Side-chain replacements in an antibody Fv against a Rhodococcus phosphopantetheine-binding protein

A helical aspartate, surrounded by the antibody's heavy-chain loops, marks this site on the phosphopantetheine-binding protein of Rhodococcus sp. BP22. All structures and effects reported here come from computational prediction, not measurement.

Target sequence, possibly a single domain: PELGRKSEFRSPETVQQQKIADVFTELLDGRRIGIDESFFDLGGNSLVATRLVARVNAELGTGLRVLDLFEAPTIEELALRAESSEARGVRPVLGVVERPSVIPLS

Starting Fv: VH: QVQLQESGPGLVKPSETLSLTCTVSGGSLRNYRWSWIRQPPGKGLEWIGYILYRGYTNYNPSLKSRVTISVDTAKNQFSLNLNSVTAADTAVYYCARTPGASRRRRYWGLPFDVWGQGTPVTVSS VL: DIVMTQSPLSLPVTPGEPASMSCRSSQSDPLLRLLLRPDWYLQKPGQSPQLLIYLTSNRASGVSDRFSGSGSGTNFTLKISRVEAEDVGVYYCMQNLEGPITFGPGTKVDIK

Folding the sequences together gives this model.
């Protein structure tokens, strides 16, 4: 209903989320970032995105691609993608990027 | 439905601060980017910057040193301050919104889906 | 900054005829070209811009199926299958992939 959430900062709830949050904070100039806040809304750009994915992969031992961040740009979303990327630690089938279904409007 | 309305003085003297407010009715400020965009006479559109409900801002580097965007959650408004104006700042100023990426988990940037009607500002002695 | 260019800048049309205009991006990164999905806005005389096409090819709610968008990489096209008098105005493309958000200079559509 109409009652929006309070302006509450959502802290990392898992170790994986915390590790990703540390990378976000480092690359977005030390800013504290809630797990539901988007990398791109908070000043992240495509150049920084490449560095973020590389750092997350190194820290978590995962196989995320830059496109994963564009499709899952919050800490909590990216953590879920990282779990799937671990499950796909063998070479994923690549070369096809599924275009998102977009129904953005009111 | 959601409506955006710009308000503020139509005439500003050079070197002073241009101040505008956008009032949002029919919807919450949460989960959107709230932008200011301007259009000089006979020219195209220039994005100035946006603000999120929680106060995070992102500004066009060409204007960053002079721009402050703020939000008043109690009044459901966001505002633009542009310092040290010159004749080059004469334009129609629009407020507009885009859905935030976190609201639509699969997309990093979406269109300006709602615009205000625009408010002309002239910078003149 | 990513520069968006549009051609033609002026497009005189006759009602009932098709019309086509293009938008190009200065984006040089091969990966980011795959992600570029410009939006199109129509600004009718005396009005604020209104969303026409988003993410390259999706029509906004209420937009006639006479309008279609297409393209990939750095080249994008907006087509009107049969121009009507109410289509007069300036058409802007916009990228929202990299900051700052940038618009093309517009294609002005006028009745001959």
């Amino acid at each position: 209903p109409e009652l929006g959430r309070k302006s509450e900062f959502r802290s990392p709830e898992t170790v994986q989320q915390q590790k990703i949050a540390d990378v976000f904070t480092e690359l977005l100039d030390g800013r504290r970032i809630g797990i539901d806040e988007s990398f791109f809304d908070l000043g992240g750009n495509s150049l920084v995105a490449t560095r973020l994915v590389a750092r997350v992969n190194a820290e978590l031992g995962t196989g995320l691609r830059v496109l994963d961040l564009f499709e899952a740009p919050t800490i909590e979303e990216l953590a879920l993608r990282a779990e799937s990327s671990e499950a796909r630690g063998v070479r994923p089938v690549l070369g096809v990027v599924e275009r998102p279904s977009v129904i953005p409007l009111s | 439905q959601v409506q955006l309305q710009e308000s503020g003085p139509g005439l500003v003297k050079p070197s002073e601060t241009l101040s505008l407010t956008c009032t949002v009715s029919g919807g919450s400020l949460r989960n959107y980017r709230w932008s200011w965009i301007r259009q000089p006479p006979g020219k195209g559109l220039e994005w100035i910057g946006y603000i999120l409900y929680r106060g995070y801002t992102n500004y066009n580097p060409s204007l960053k040193s002079r721009v402050t965007i703020s939000v008043d959650t109690a009044k459901n408004q966001f505002s633009l301050n542009l310092n040290s104006v010159t004749a080059a700042d004469t334009a129609v100023y629009y407020c507009a919104r885009t859905p935030g990426a976190s609201r639509r988990r699969r997309y990093w940037g979406l269109p300006f889906d709602v615009w205000g009607q625009g408010t002309p500002v002239t910078v003149s002695s | 900054d990513i520069v968006m260019t549009q051609s033609p800048l002026s497009l005189p049309v006759t009602p009932g005829e098709p019309a086509s205009m293009s938008c190009r991006s200065s984006q040089s990164d091969p990966l980011l070209r795959l992600l570029l999905r410009p939006d199109w806005y129509l600004q009718k005389p005396g009005q604020s811009p209104q969303l026409l096409i988003y993410l390259t090819s999706n029509r906004a709610s209420g937009v006639s199926d006479r309008f279609s968008g297409s393209g990939s990489g750095t080249n994008f096209t907006l087509k009107i299958s049969r121009v009507e008098a109410e289509d007069v105005g300036v058409y802007y493309c916009m990228q929202n992939l990299e900051g700052p958000i940038t618009f093309g200079p517009g294609t002005k559509v006028d009745i001959k």

Numbering is sequential along each chain; residues labelled heavy or light belong to the antibody. Initially, heavy Arg33 forms a salt bridge with target Asp41, which also meets heavy Tyr50, Leu52 and Ala101. Light-chain leucines cover a hydrophobic patch formed by target Val66, Leu67 and Phe70. Each candidate is made from the best design so far, called the reference, and compared with it.

(1) The sequence with heavy tryptophan 108 changed to proline is predicted to bind more tightly. In CDR-H3, the tryptophan rests against target Phe70, whereas proline contacts both Phe40 and Phe70, and heavy Arg103 newly reaches target Glu77. The compact ring may fit these aromatic side chains better while restraining the loop. This candidate becomes the reference.

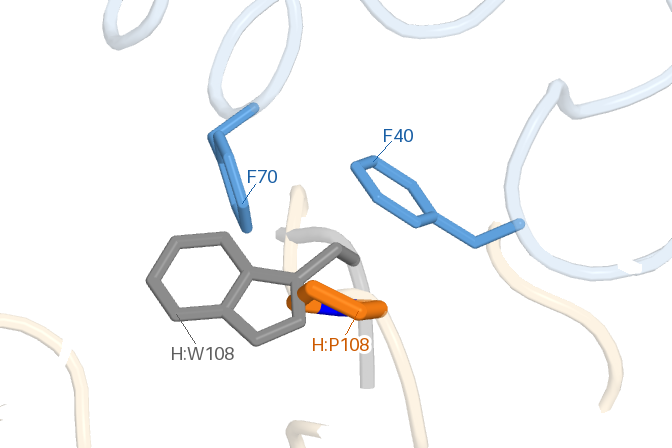
Heavy tryptophan 108 to proline beside target Phe40 and Phe70, with the old side chain gray, the new one orange and target residues blue. Here and below, any dashes link polar atoms that lie close in one sampled model; a bond that most other predictions lack is treated as absent in the text.

(2) Benchmarked against the reference, light leucine 35 to alanine ranks lower for predicted binding. This CDR-L1 leucine lies against target Leu67 and Phe70. The candidate cannot be placed reliably on the target, so its contacts are unknown, but a methyl group is probably too short to cover the patch.

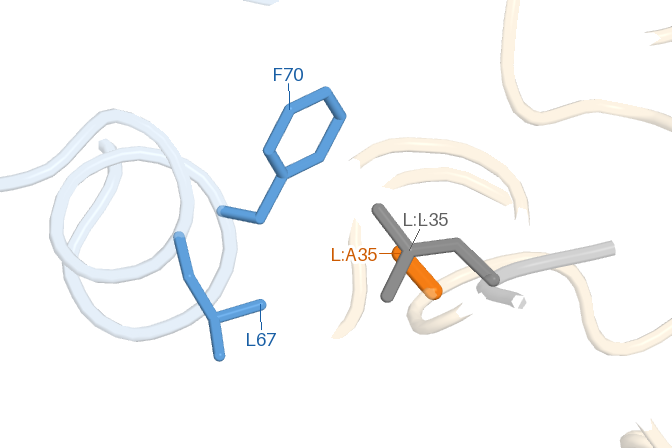
Light leucine 35 to alanine, with target Leu67 and Phe70.

(3) For light glutamate 98 to aspartate, predicted affinity rises sharply. Either side chain at this CDR-L3 position sits against target Ser46 and hydrogen-bonds to its hydroxyl and backbone, so local contacts do not explain the size of the gain. Light Leu31 now reaches target Phe70, suggesting that the shorter acid lets the light chain settle closer. The replacement is carried forward.

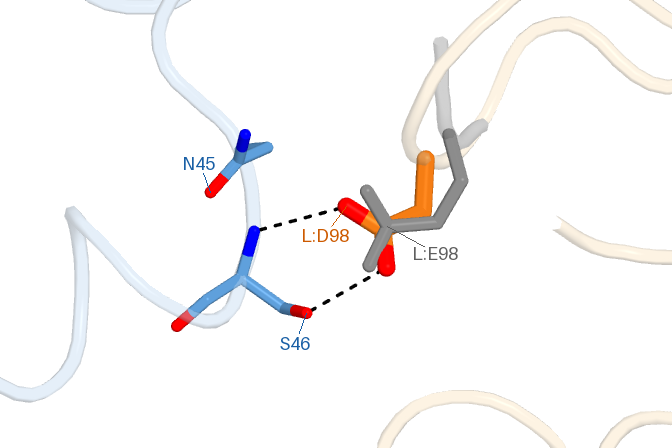
Light glutamate 98 to aspartate, with target Asn45 and Ser46.

(4) Heavy tyrosine 50 to asparagine amounts to a large downgrade in modelled binding. The CDR-H2 tyrosine hydrogen-bonds to the backbone of target Phe40 and Asp41, while the candidate yields no trustworthy arrangement. Asparagine can also form hydrogen bonds, but presumably lacks the reach to make these.

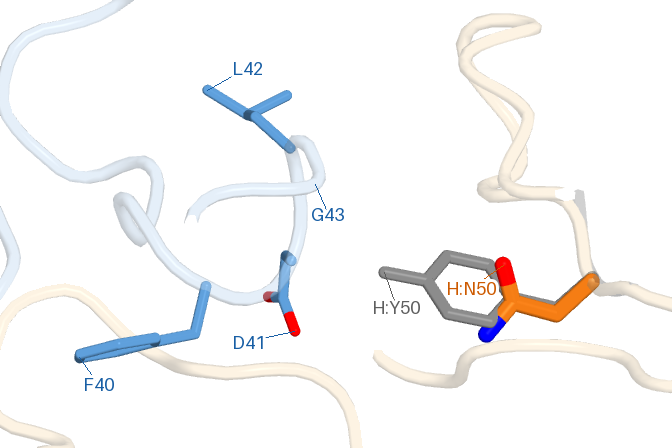
Heavy tyrosine 50 to asparagine near target Phe40, Asp41, Leu42 and Gly43, with the candidate overlaid on the earlier pose.

(5) Heavy proline 108 is changed to alanine, and the computed outcome is a decline in binding. Proline's contacts with target Phe40 and Phe70 disappear, and alanine finds no stable partner. New packing of heavy Arg30 and Tyr53 against target Arg5 does not compensate. The ring may contribute through its surface, its rigidity or both.

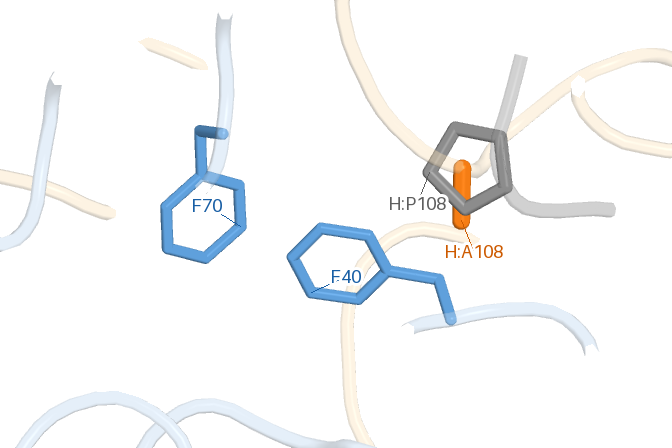
Heavy proline 108 to alanine, with target Phe40 and Phe70.

(6) Next to the reference, heavy tyrosine 50 to histidine is predicted to bind worse. The hydrogen bonds to the target backbone at Phe40 and Asp41 give way to a glancing contact with Asp41. The antibody shifts: heavy Tyr56 trades a backbone bond at target Leu42 for one at Arg32, and light Leu31 leaves target Phe70. A shorter aromatic ring apparently cannot stand in for tyrosine and its distal hydroxyl.

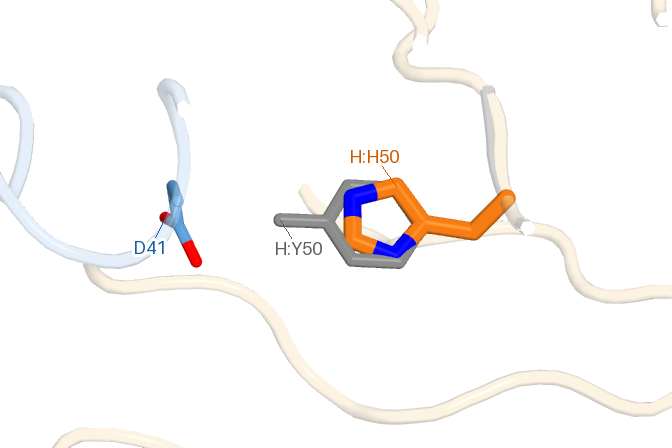
Heavy tyrosine 50 to histidine near target Asp41, with the earlier binder overlaid on the new pose.

(7) The sequence with light leucine 35 changed to phenylalanine is expected to bind far more loosely. Phenylalanine still contacts target Leu67 and Phe70, but the antibody moves and light Leu31 loses target Phe70. Together with the alanine result, this suggests a space suited to leucine's size and shape, where hydrophobicity alone is insufficient.

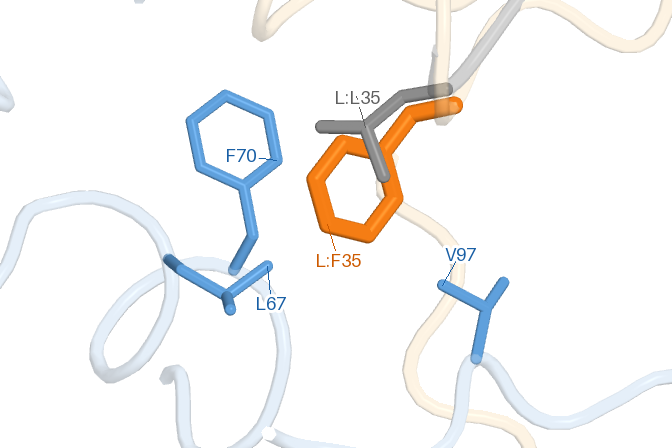
Light leucine 35 to phenylalanine near target Leu67, Phe70 and Val97, with the earlier binder overlaid on the new pose.

(8) A candidate combining heavy leucine 52 to tyrosine, heavy alanine 101 to serine and heavy proline 108 to tyrosine ranks below the reference for predicted binding. Heavy Tyr52 still lies against target Asp41, and heavy Ser101 retains its backbone bond there while adding hydrogen bonds to target Ser38 and Asp41. Heavy Tyr108, however, loses target Phe40 and Phe70, and the pose changes. Lost packing may outweigh the polar gains, although the individual effects cannot be separated.

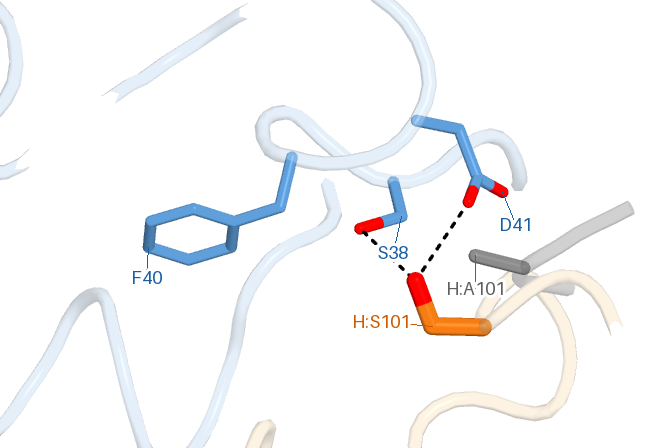
Heavy alanine 101 to serine, with target Ser38, Phe40 and Asp41.

(9) For light leucine 31 to arginine, computed affinity falls. The CDR-L1 leucine spans target Val66, Leu67 and Phe70, of which arginine keeps only Val66. The antibody also repositions, and light Leu32 leaves target Ser46. A charged group is probably a poor match for this nonpolar surface.

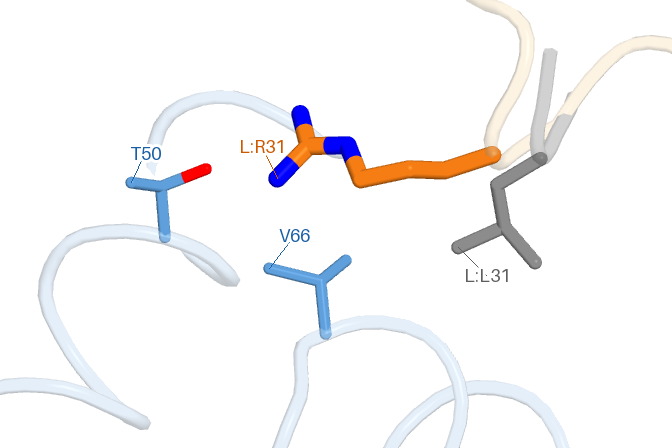
Light leucine 31 to arginine near target Thr50 and Val66, with the earlier binder overlaid on the new pose.

(10) Heavy alanine 101 to arginine, heavy tyrosine 107 to proline and light isoleucine 101 to proline together represent a predicted upgrade in binding. In CDR-H3, heavy Arg101 keeps the backbone bond to target Asp41, adds a hydrogen bond to the target Phe70 backbone and lies against target Pro73. Neighbouring heavy Ser102 gains contacts with target Glu37, Ser38 and Asp41, although heavy Pro108 releases target Phe40 and Phe70. Heavy 107 and light 101 (CDR-L3) make no persistent contact before or after, so these prolines may act through loop shape. No replacement can be credited alone, and all three enter the reference.

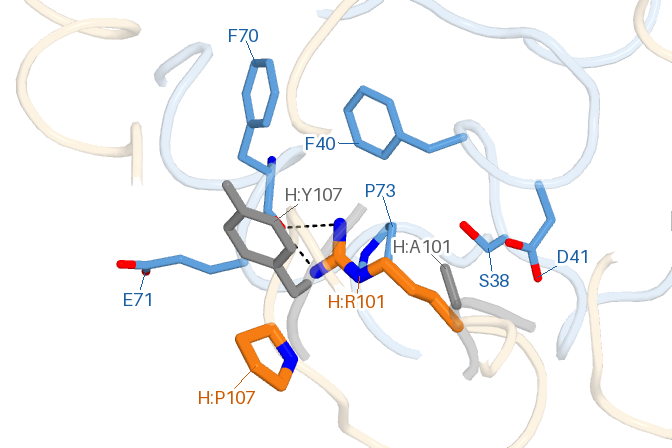
Heavy alanine 101 to arginine and heavy tyrosine 107 to proline, with target Ser38, Phe40, Asp41, Phe70, Glu71 and Pro73.

(11) Three replacements are made: heavy threonine 57 to aspartate, heavy arginine 103 to histidine and light aspartate 98 to glutamate. The modelled outcome is a steep decline in binding. Heavy Arg103 forms a salt bridge and a backbone bond with target Asp36 and also bonds to the target Glu8 backbone; histidine merely brushes target Glu77. Light Glu98 keeps only the bond to the side chain of target Ser46, and heavy 57 has no lasting contact in either form. Both losses plausibly contribute, as may an accompanying shift in pose.

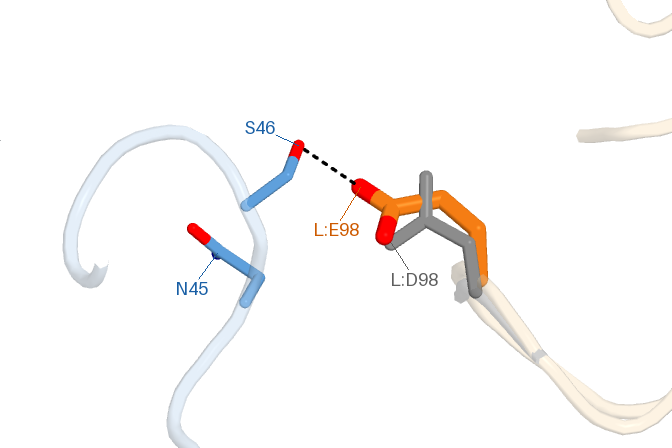
Light aspartate 98 to glutamate near target Asn45 and Ser46, with the earlier binder overlaid on the new pose.

(12) Compared with the reference, heavy leucine 52 to asparagine is predicted to bind much worse. The CDR-H2 leucine presses against target Asp41, whereas asparagine holds no consistent contact. Heavy Arg33 also loses its packing there, and heavy Ser102 loses target Glu37 and Ser38. Nonpolar bulk beside the aspartate may support the surrounding polar network.

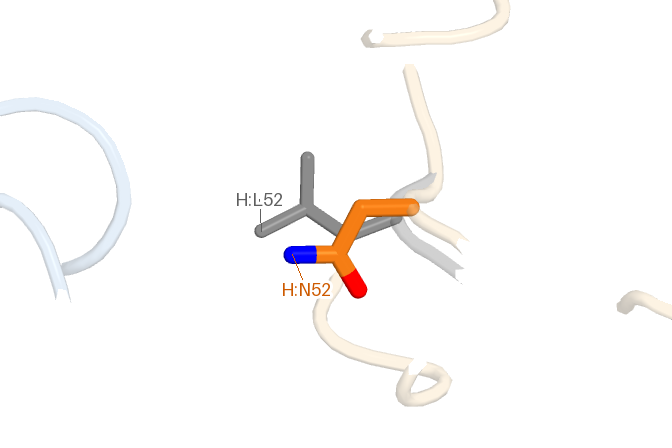
Heavy leucine 52 to asparagine, with the earlier binder overlaid on the new pose and no target residue close enough to draw.

(13) The sequence with heavy arginine 54 changed to lysine is expected to bind about as tightly as the reference. The CDR-H2 arginine contacts target Phe9 and forms a salt bridge with target Glu37, which lysine only grazes. The ion pair seems to add little, perhaps because water competes for both charges. Arginine is retained.

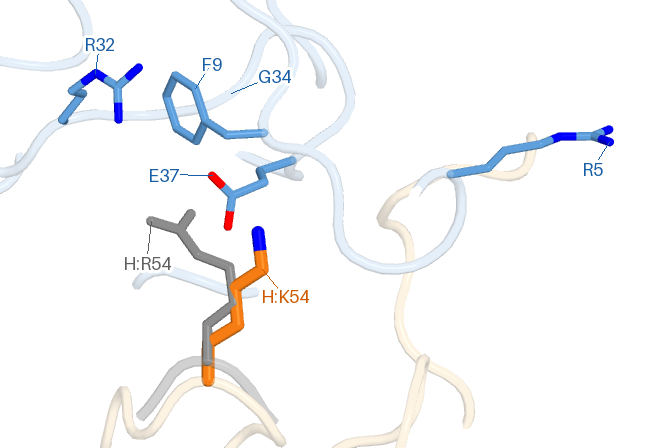
Heavy arginine 54 to lysine, with target Arg5, Phe9, Arg32, Gly34 and Glu37.

(14) Benchmarked against the reference, light aspartate 98 to glutamate on its own ranks lower for computed binding. Contacts with target Ser46 persist, but the antibody shifts, breaking hydrogen bonds from heavy Tyr50 to target Phe40 and from heavy Ser102 to target Ser38 and Asp41. As candidate 3 suggests, one extra methylene appears to alter how the whole Fv sits.

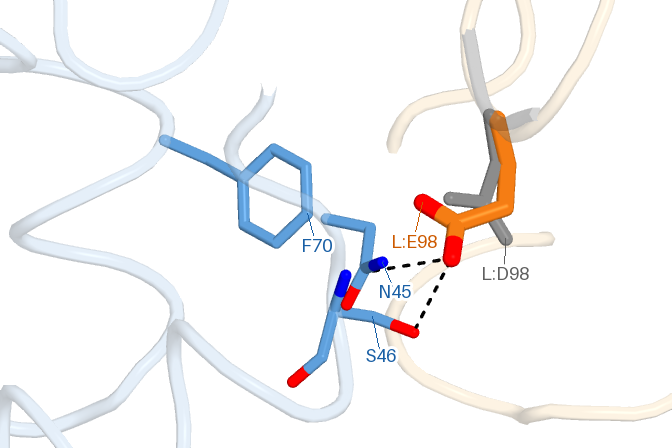
Light aspartate 98 to glutamate near target Asn45, Ser46 and Phe70, with the earlier binder overlaid on the new pose.

(15) With heavy tyrosine 50 to isoleucine, light leucine 32 to methionine and light glycine 99 to aspartate, predicted affinity falls steeply. In the reference, heavy Tyr50 bonds to the target backbone, light Leu32 (CDR-L1) contacts target Ser46 and Phe70, and light Gly99 (CDR-L3) skims target Asn45. The candidate's placement is too uncertain to interpret. Loss of the tyrosine is a plausible cause given candidates 4 and 6, but is not isolated here.

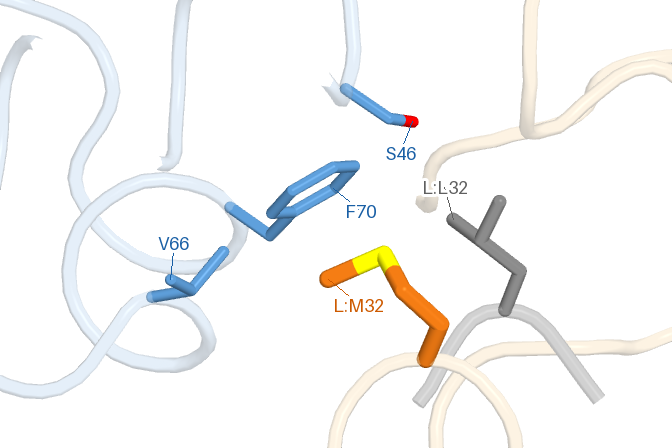
Light leucine 32 to methionine, with target Ser46, Val66 and Phe70.

(16) Heavy tyrosine 56 to aspartate can be regarded as roughly neutral for predicted binding. The CDR-H2 tyrosine rests on target Arg31 and Leu42. Aspartate keeps the Leu42 contact and forms a salt bridge with Arg31, but lies near the negative target Glu37, while heavy Arg54 now sits near the positive target Arg31. Attraction and repulsion may cancel, and the reference is unchanged.

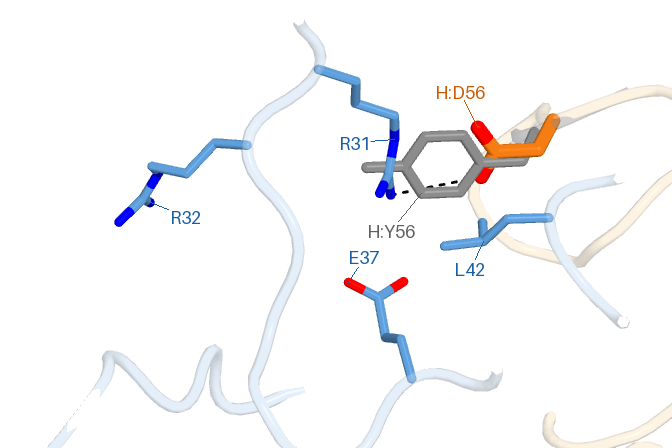
Heavy tyrosine 56 to aspartate, with target Arg31, Arg32, Glu37 and Leu42.

(17) Heavy arginine 101 is changed to lysine, and modelled binding declines. Arginine's contacts with target Asp41, Phe70 and Pro73 are exchanged for packing and a salt bridge at target Asp36. The pose moves, and heavy Ser102 loses contacts with target Glu37, Ser38 and Asp41. Positive charge alone seems insufficient; arginine's length and guanidinium group may hold the loop in place.

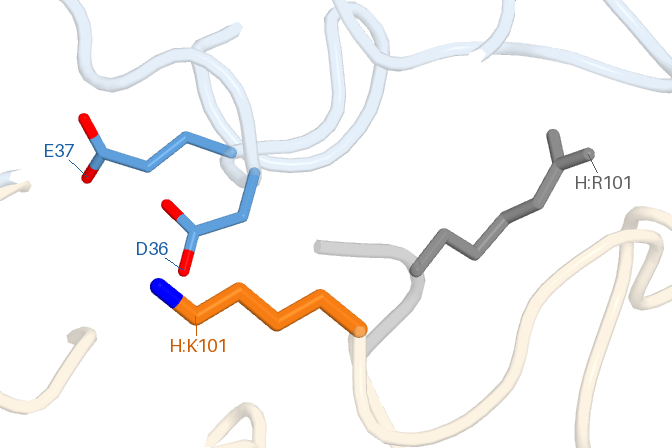
Heavy arginine 101 to lysine near target Asp36 and Glu37, with the earlier binder overlaid on the new pose.

The best design overall is candidate 10, which carries heavy Arg101, Pro107 and Pro108 with light Asp98 and Pro101. It is predicted to bind far better than the starting Fv, and its interface is modelled with confidence.

Final Fv: VH: QVQLQESGPGLVKPSETLSLTCTVSGGSLRNYRWSWIRQPPGKGLEWIGYILYRGYTNYNPSLKSRVTISVDTAKNQFSLNLNSVTAADTAVYYCARTPGRSRRRRPPGLPFDVWGQGTPVTVSS VL: DIVMTQSPLSLPVTPGEPASMSCRSSQSDPLLRLLLRPDWYLQKPGQSPQLLIYLTSNRASGVSDRFSGSGSGTNFTLKISRVEAEDVGVYYCMQNLDGPPTFGPGTKVDIK

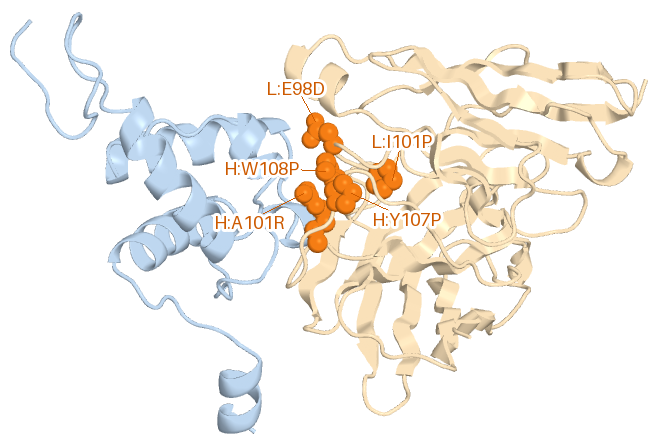
The final complex, with the target pale blue, the binder pale orange and side chains that differ from the start as orange spheres.

The predictions favor a binder that encloses target Asp41 and covers the patch around target Phe70. At the aspartate, heavy Arg33 supplies a countercharge, heavy 50 needs tyrosine's reach to the backbone, and heavy 52 suits a nonpolar leucine. CDR-H3 extends this network through heavy Arg101, Ser102 and Arg103. Proline is favored at heavy 108, perhaps for loop shape, since its direct contacts are absent from the final model.

On the light chain, the predictions favor leucines at 31 and 35, joined on the hydrophobic patch by Leu32 and Leu97, and the shorter acid, aspartate, at 98 against target Ser46. Heavy 54 tolerates lysine and heavy 56 tolerates aspartate. The models argue against shorter side chains at heavy 50, asparagine at heavy 52, lysine at heavy 101, arginine at light 31, a much smaller or bulkier residue at light 35, and glutamate at light 98.